User: The target is the nitrogen fixation protein NifU from Streptomyces, possibly just one domain of it, and the binder is a nanobody.

Target sequence: MPWDDEQARTRVARTEELLTGLDSLPDGLAAARAQAALEALVALYGECLARVVDLAGATGGEQGAGLLRRLAEDELIGHLLLVHDLHPDPVPVRARRAVRELAEELSARGADLEVLELTDTAVRVRLTGGGCGCAAGSPELEQLVREGIAHRAPELERVTVETAPAAPARPLIPVDALLKGVRAPDPVLSARESG

Starting nanobody: QVQLVESGGALVQPGGSLRLSCAASGRILFIVHYRWYRQAPGKEREWVAYIPVFKYKPLYEDSVKGRFTISRDDARNTVYLQMNSLKPEDTAVYYCAALELTLEGPKEYWGQGTQVTVSS

Here is the predicted structure of the unmutated complex.
Amino acid sequence: MPWDDEQARTRVARTEELLTGLDSLPDGLAAARAQAALEALVALYGECLARVVDLAGATGGEQGAGLLRRLAEDELIGHLLLVHDLHPDPVPVRARRAVRELAEELSARGADLEVLELTDTAVRVRLTGGGCGCAAGSPELEQLVREGIAHRAPELERVTVETAPAAPARPLIPVDALLKGVRAPDPVLSARESG
Amino acid sequence: QVQLVESGGALVQPGGSLRLSCAASGRILFIVHYRWYRQAPGKEREWVAYIPVFKYKPLYEDSVKGRFTISRDDARNTVYLQMNSLKPEDTAVYYCAALELTLEGPKEYWGQGTQVTVSS
């Protein structure tokens, strides 16, 4: 019976543990031979995957495009396509998808994410707000965005996350509370992260 | 864990050549690419070259194109940076980096660096 997505994730995590265990082997020659054999198997299955992608593309038309899309949308297959540099979508397409998925996740926290610039090698995004309305530039949120984009488009050389003020100043209301809460010093809003 | 060990840094004269090595060990099956970076004293680290593991398409920063060549020896799990026509401005600590792409996200690994000095 094939694995569901959760079982696949569990098996991948177990595989990573087993591979880490090779570092602990007392016989370095045995460890090196095991590593070489594993790399050969990974390359062989990578070539098989490349041929599957080629055959799907050769089907042509809407059926071929639909098959490639379904392969790429599968969590495990799509991941392997990325690892082997076989993903059918171009880097900008994958980056936009990553931003869209991140924006959906961030919306539950009252934050928003939009693409400002996007090329084959770089992406610049704006991270706006948060549920509390305090700070848009949380290091944790910024790191989440960077990792999410790199997860889908690891080829990108530069990922720049600009933060916007937590919220625009609201119109003054007649009560004193507004004067305390609406004006912050102009902080540096963007981090210089690109090279 | 992935360990990266750079070697080959040396003092060379302008116009000379040097080959850096980056030996990768540990859990390297999910590494999708390697990169070389360099950092001169008092400057920010800058990208130099990139090589994907499963695709023959190296990329280079403009200032090193035509002079530097990145390559990979699959059998030895070693990435090389062949540096020709070296200039004083190439003086820096050179770092190897690798990206592991897991289902849960990316993870970066860095070597300790190797010093390259180009001076007459």

How does this design sit on the target?

Model: All structures and binding outcomes here are computed, not measured. Numbering runs sequentially along each chain, without an antibody scheme.

In CDR1, L29 and F30 lie against target L19, while R35 forms a salt bridge with target E157. In CDR2, F54 rests on target V42, V83 and H84. In CDR3, L101 covers target H79, L82, V83 and H151, and L103 reaches target R9, V12 and H79.

User: Take that as the parent sequence, to be replaced whenever a variant does better. Is L103→T in CDR3 favourable for binding?

Model: No, it is predicted to be strongly unfavourable. Leucine lies against target R9, V12 and H79, whereas the variant cannot be placed reliably. Threonine is shorter and more polar, so it probably covers this helical surface poorly.

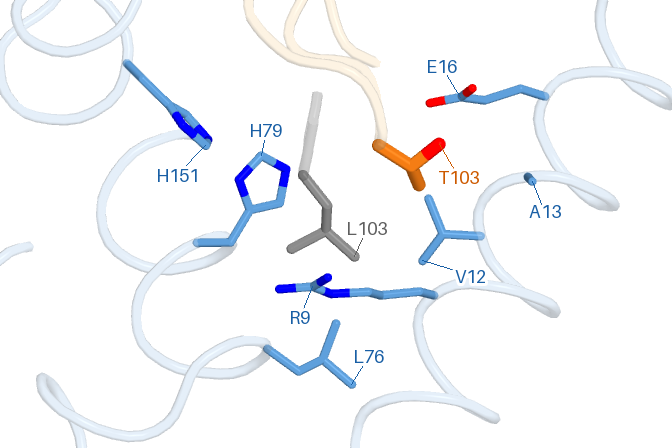
L103→T on the parent's pose near target R9, V12 and H79, with the old side chain gray, the new one orange and target residues blue. Here and below, any dashes link polar atoms that lie close in one sampled model; the discussion ignores those that don't recur across predictions.

User: Up, down or flat: binding after F54→R in CDR2?

Model: Up, in the prediction. Arginine gives up phenylalanine's contact with target V42, stays against H84 and hydrogen-bonds to the V83 backbone. A long hydrogen-bond donor may suit this helix end better than a ring. Elsewhere, binder L59 meets target T121, and binder R35 loses its bond to the target P154 backbone. R54 is carried forward.

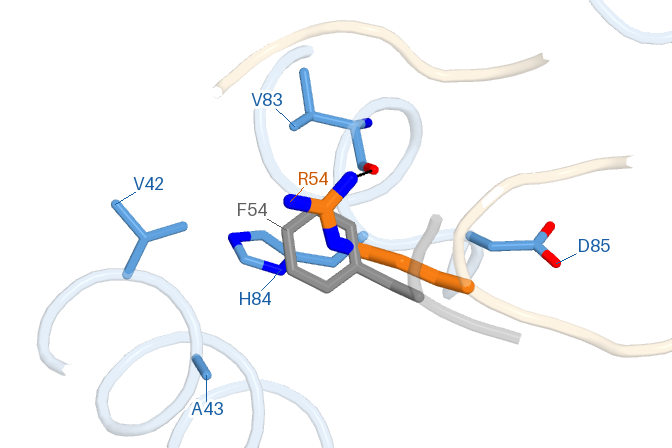
F54→R beside target V42, V83 and H84.

User: Would swapping the parent sequence for a CDR3 variant with L101→I, L103→D and G105→D improve binding?

Model: No, a large setback is predicted, with no dependable pose. Both leucines sit against target H79 and nearby hydrophobic residues, while G105 only grazes target H151. Burying aspartate in place of leucine is plausibly costly, but the three effects cannot be separated.

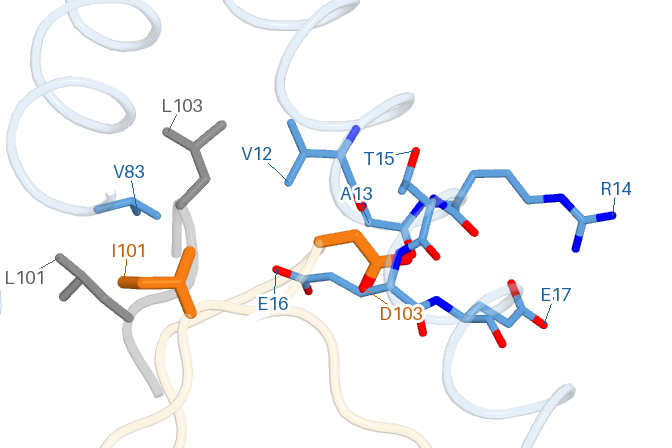
L101→I and L103→D on the parent's pose, with target V12, E16 and V83.

User: True or false: Y50→N in CDR2 would boost affinity.

Model: False; predicted affinity stays about level, so Y50 stays. Tyrosine rests on target E155, while asparagine just brushes E157. A hydrogen bond to the target P154 backbone passes from binder H33 to R35, and CDR3 loses some packing. The ring appears dispensable here.

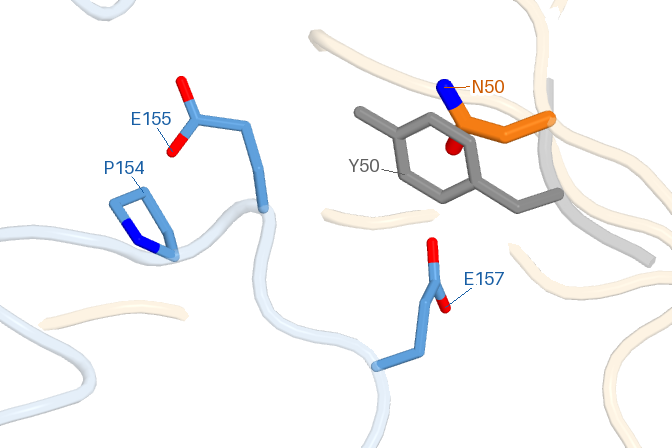
Y50→N near target P154, E155 and E157.

User: Is combining L29→F in CDR1, K55→R in CDR2 and L101→P in CDR3 favourable?

Model: No, it is computed to be very unfavourable, and its placement is uncertain. In the parent, L29 nestles among target L19, L38, E39 and V42, K55 pairs with target D85, and L101 covers target L82 and V83. Phenylalanine might crowd its site or proline might distort CDR3, though neither is tested alone.

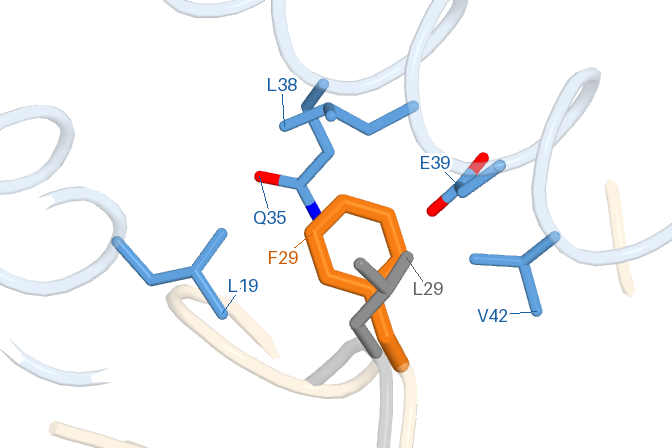
L29→F among target L19, L38, E39 and V42.

User: Does binding go up, down or stay flat with R27→V and R35→N in CDR1, plus G105→Q?

Model: Far down, by prediction, with no trustworthy pose. R27 hydrogen-bonds to target T20 and the E16 backbone, R35 pairs with target E157, and G105 hardly touches the target. Removing two arginines from beside acidic residues is a plausible cause.

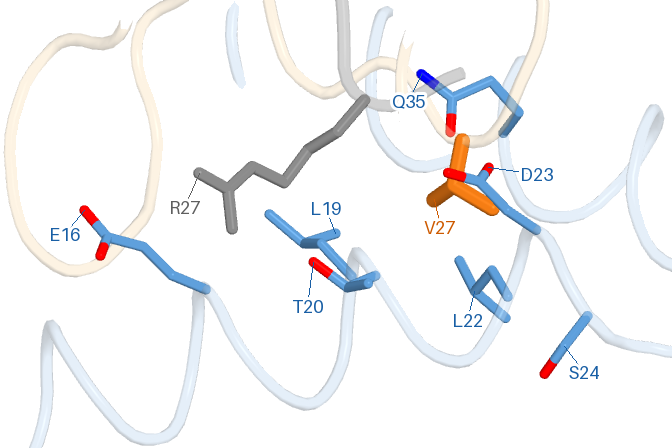
R27→V on the parent's pose near target E16, L19 and T20.

User: Would R35→Y alone improve on the parent sequence?

Model: No, it is a major predicted setback, and no reliable pose emerges. Tyrosine cannot reproduce arginine's salt bridge with target E157, suggesting that this loop calls for a flexible, positively charged partner.

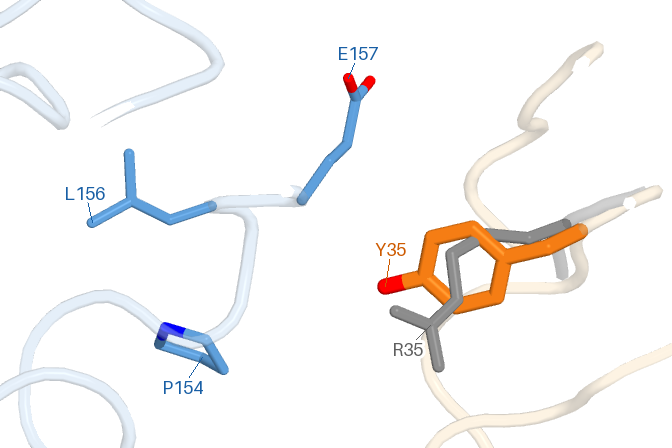
R35→Y beside target P154, L156 and E157.

User: True or false: F30→S, K55→R and E104→L, one in each CDR, would raise affinity.

Model: True, modelled affinity rises. Position 30 trades packing on target L19 for hydrogen bonds to E39. Position 55 moves its salt bridge from target D85 to D54 and lies against L86. Position 104, formerly skimming target H151, now rests on A13.

The pose also shifts, with binder I28 taking over from L29 against target L19. Each new side chain seems suited to its surroundings, but the credit belongs to the set, and all three enter the parent sequence.

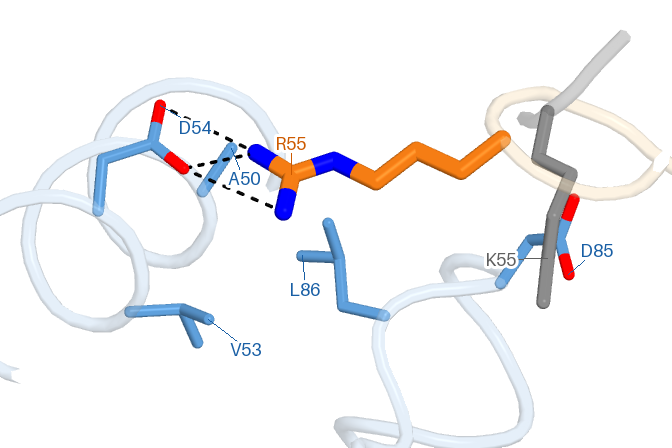
K55→R near target D54, D85 and L86, with the old binder laid onto the new pose.

User: Are L29→D and R35→W, with P52→V in CDR2, favourable?

Model: No, the prediction is strongly unfavourable and gives no clear placement. In the parent, the L29 backbone bonds to target E39, R35 pairs with target E157, and P52 touches target D85. Losing R35 could be enough, judging by the tyrosine variant, although the other substitutions may contribute.

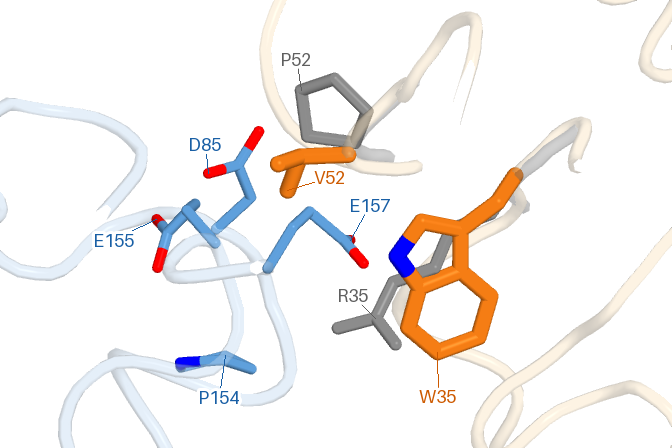
R35→W and P52→V on the parent's pose, with target D85, P154 and E157.

User: Up, down or flat after H33→L in CDR1?

Model: Down, as modelled. Histidine only brushes target L82 and V83, while leucine packs against E155. However, the pose shifts, and despite some new contacts elsewhere, binder I28 loses its hold on target L19, E39 and V42. The local gain seems to cost more along the loop.

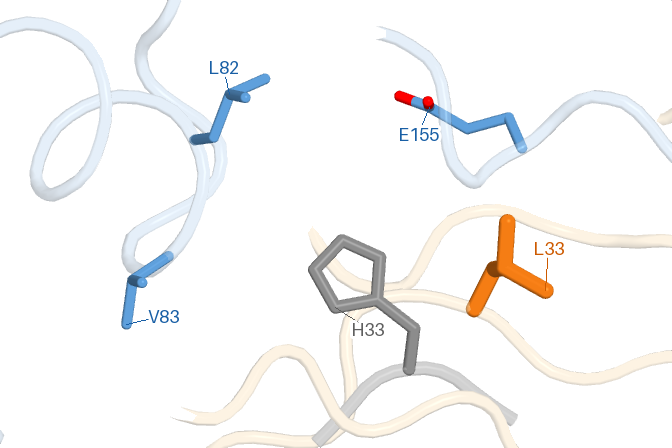
H33→L near target L82, V83 and E155.

User: Would a variant with L29→F, Y56→R in CDR2 and L103→D be an improvement?

Model: No, expected binding is far weaker, with no convincing pose. The parent's L29 backbone bonds to target E39, Y56 engages target D85 and R94, and L103 covers target V12 and H79. Arginine might repel target R94, and aspartate is a poor stand-in for leucine, but the blame cannot be divided.

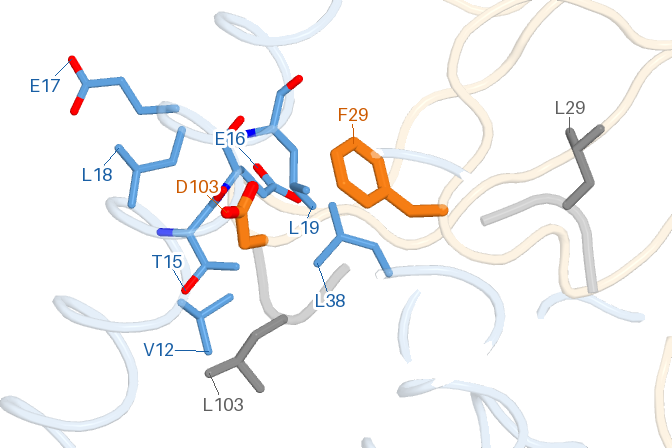
L103→D and L29→F on the parent's pose, with target V12, E16, L19 and L38.

User: True or false: R54→Y, R55→K and L103→F would strengthen binding.

Model: False; predicted affinity falls sharply, and the pose is unresolved. In the current parent, R54 and R55 form salt bridges with target E47 and D54 respectively, and L103 sits on target V12 and H79. Tyrosine removes a charge, lysine offers fewer hydrogen bonds, and phenylalanine adds bulk. Any of these could matter.

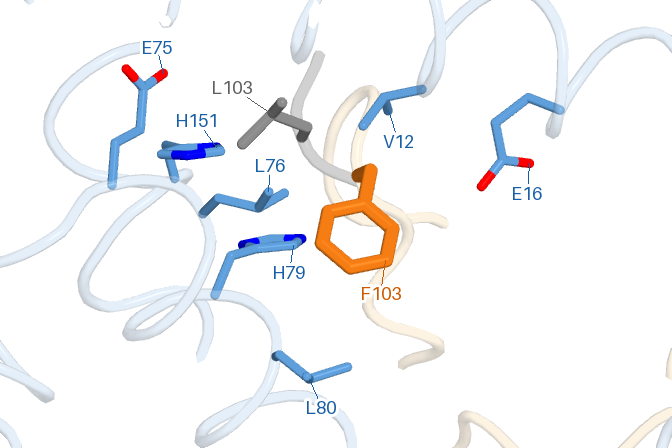
L103→F among target V12, L76 and H79.

User: Is R27→D favourable together with V53→T in CDR2 and P106→G in CDR3?

Model: No, it is modelled as highly unfavourable, without a credible pose. R27 pairs with target D23, V53 touches target H84 and D85, and P106 rests on target A150. Reversing the charge at 27 could cause repulsion and glycine could loosen CDR3, though neither effect is isolated.

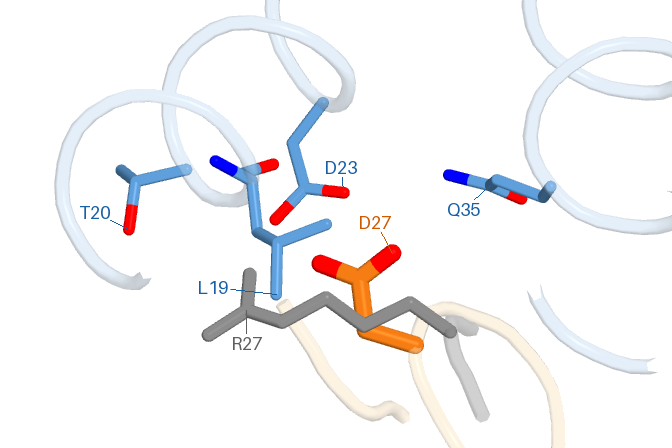
R27→D on the parent's pose near target L19, D23 and Q35.

User: Up, down or flat with L101→W?

Model: Predicted binding goes down. Tryptophan keeps leucine's contacts with target L82, V83 and P154 and adds H79. The binder's V53 backbone gains a bond to target D85, but S30 loses its hydrogen bonds to target E39. The larger ring may disturb how CDR1 is seated.

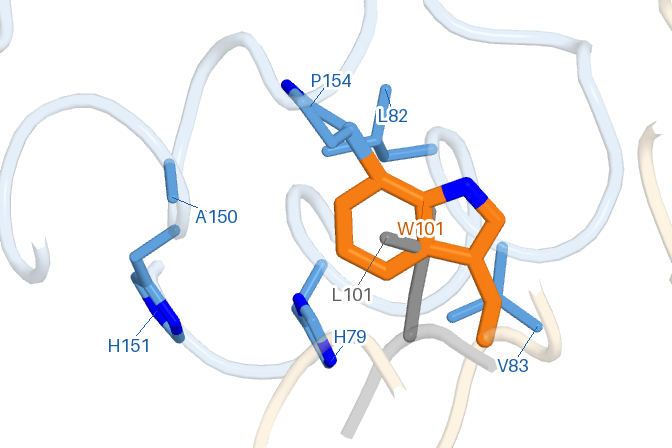
L101→W among target H79, L82, V83 and P154.

User: Would adopting P52→S, V53→N and P106→L improve the parent sequence?

Model: Yes, an improvement is predicted, and all three are kept. Positions 52 and 53 exchange packing for hydrogen bonds, S52 to target D85 and N53 to the target V83 backbone. L106 only skims target A150, where proline packs. Nearby, binder R55 engages target D85 more fully, while CDR1 loses some packing. Better polar pairing in CDR2 is a reasonable explanation, but no substitution is tested separately.

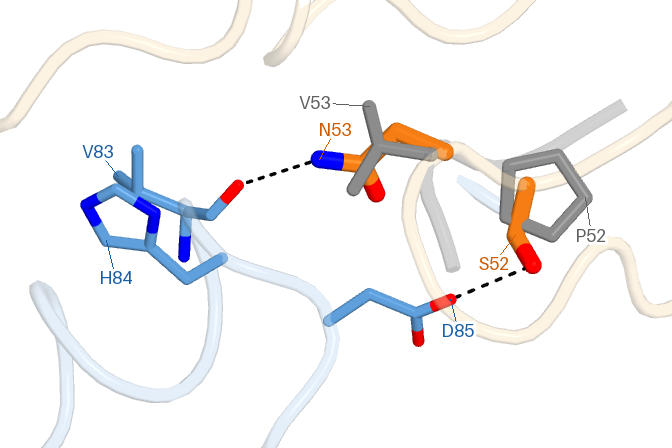
V53→N and P52→S beside target V83, H84 and D85.

User: True or false: R27→Y, R35→S and R55→N would boost affinity.

Model: False; computed affinity drops steeply, and the variant has no reliable placement. R27 bonds to the target L19 backbone, R35 meets target P154 and E157, and R55 holds target D85 and L86. Losing their reach and positive charge together probably suits this acidic target badly.

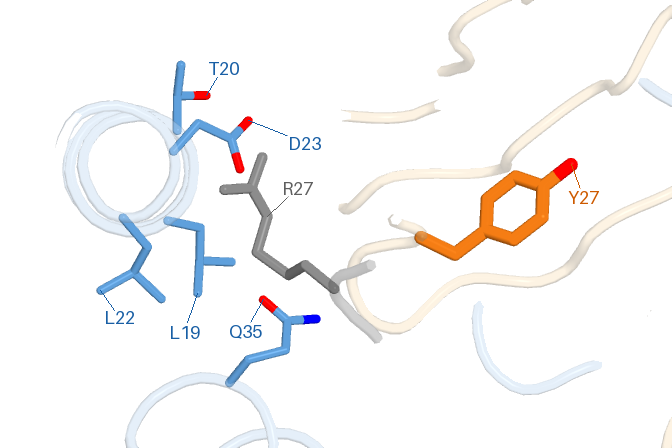
R27→Y near target L19, T20 and D23.

User: Is I28→F in CDR1, with R54→Y and G105→T, favourable?

Model: No, it is predicted to be very unfavourable. F28 makes a backbone bond to target Q35 in place of isoleucine's contacts with E39 and V42. Y54 packs against and hydrogen-bonds to target E47, but lacks arginine's salt bridge and its contacts with D85 and L86. T105 loses glycine's backbone bond to target H151. The new contacts apparently fail to repay these combined losses.

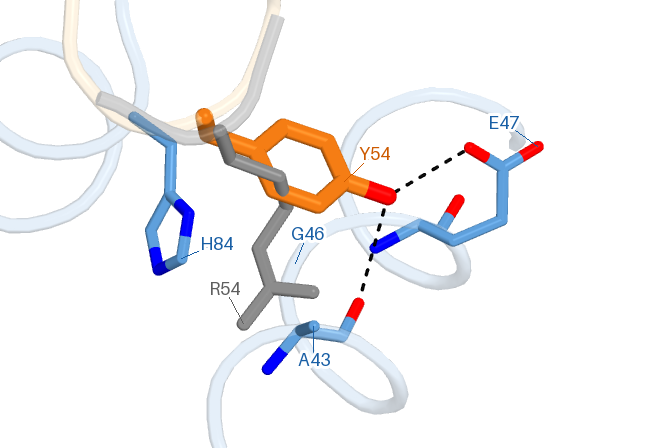
R54→Y near target A43, G46, E47 and H84, with the old binder laid onto the new pose.

User: Which design is best overall?

Model: The one carrying F30→S, P52→S, V53→N, F54→R, K55→R, E104→L and P106→L. It is predicted to bind far better than the start, with moderate confidence in its modelled interface.

Final nanobody: QVQLVESGGALVQPGGSLRLSCAASGRILSIVHYRWYRQAPGKEREWVAYISNRRYKPLYEDSVKGRFTISRDDARNTVYLQMNSLKPEDTAVYYCAALELTLLGLKEYWGQGTQVTVSS

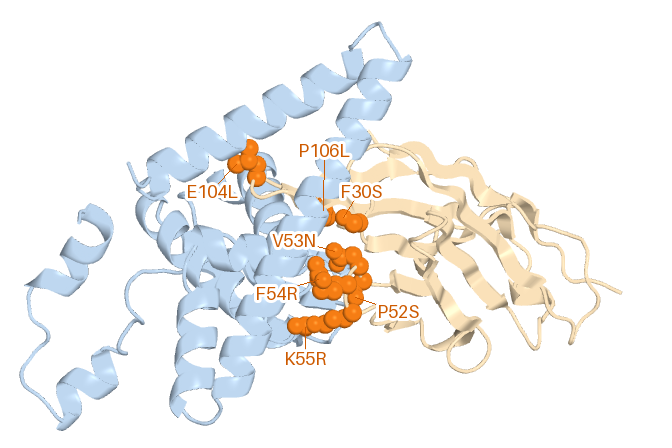
The final complex, with the target pale blue, the binder pale orange and side chains that differ from the start as orange spheres.

User: What does this target want from a binder?

Model: The predictions favour arginine near its acidic residues, most clearly R35 by target E157 and R54 by target E47. They favour leucine at 101, against target L82 and V83, and at 103, against target V12, L76 and H79.

With support only from grouped substitutions, they also favour small polar side chains at 30, 52 and 53, bonding to target E39, D85 and the V83 backbone respectively. The same caveat applies to R55 along target D85 and L86, and to L104 against target V12 and A13.

They argue against tyrosine at 35, leucine at 33, tryptophan at 101 and threonine at 103. Every combination that introduces aspartate or removes an interface arginine also fares much worse. Extra packing alone is no guarantee of better predicted binding, especially when CDR1 loses hydrogen bonds to target E39 in exchange.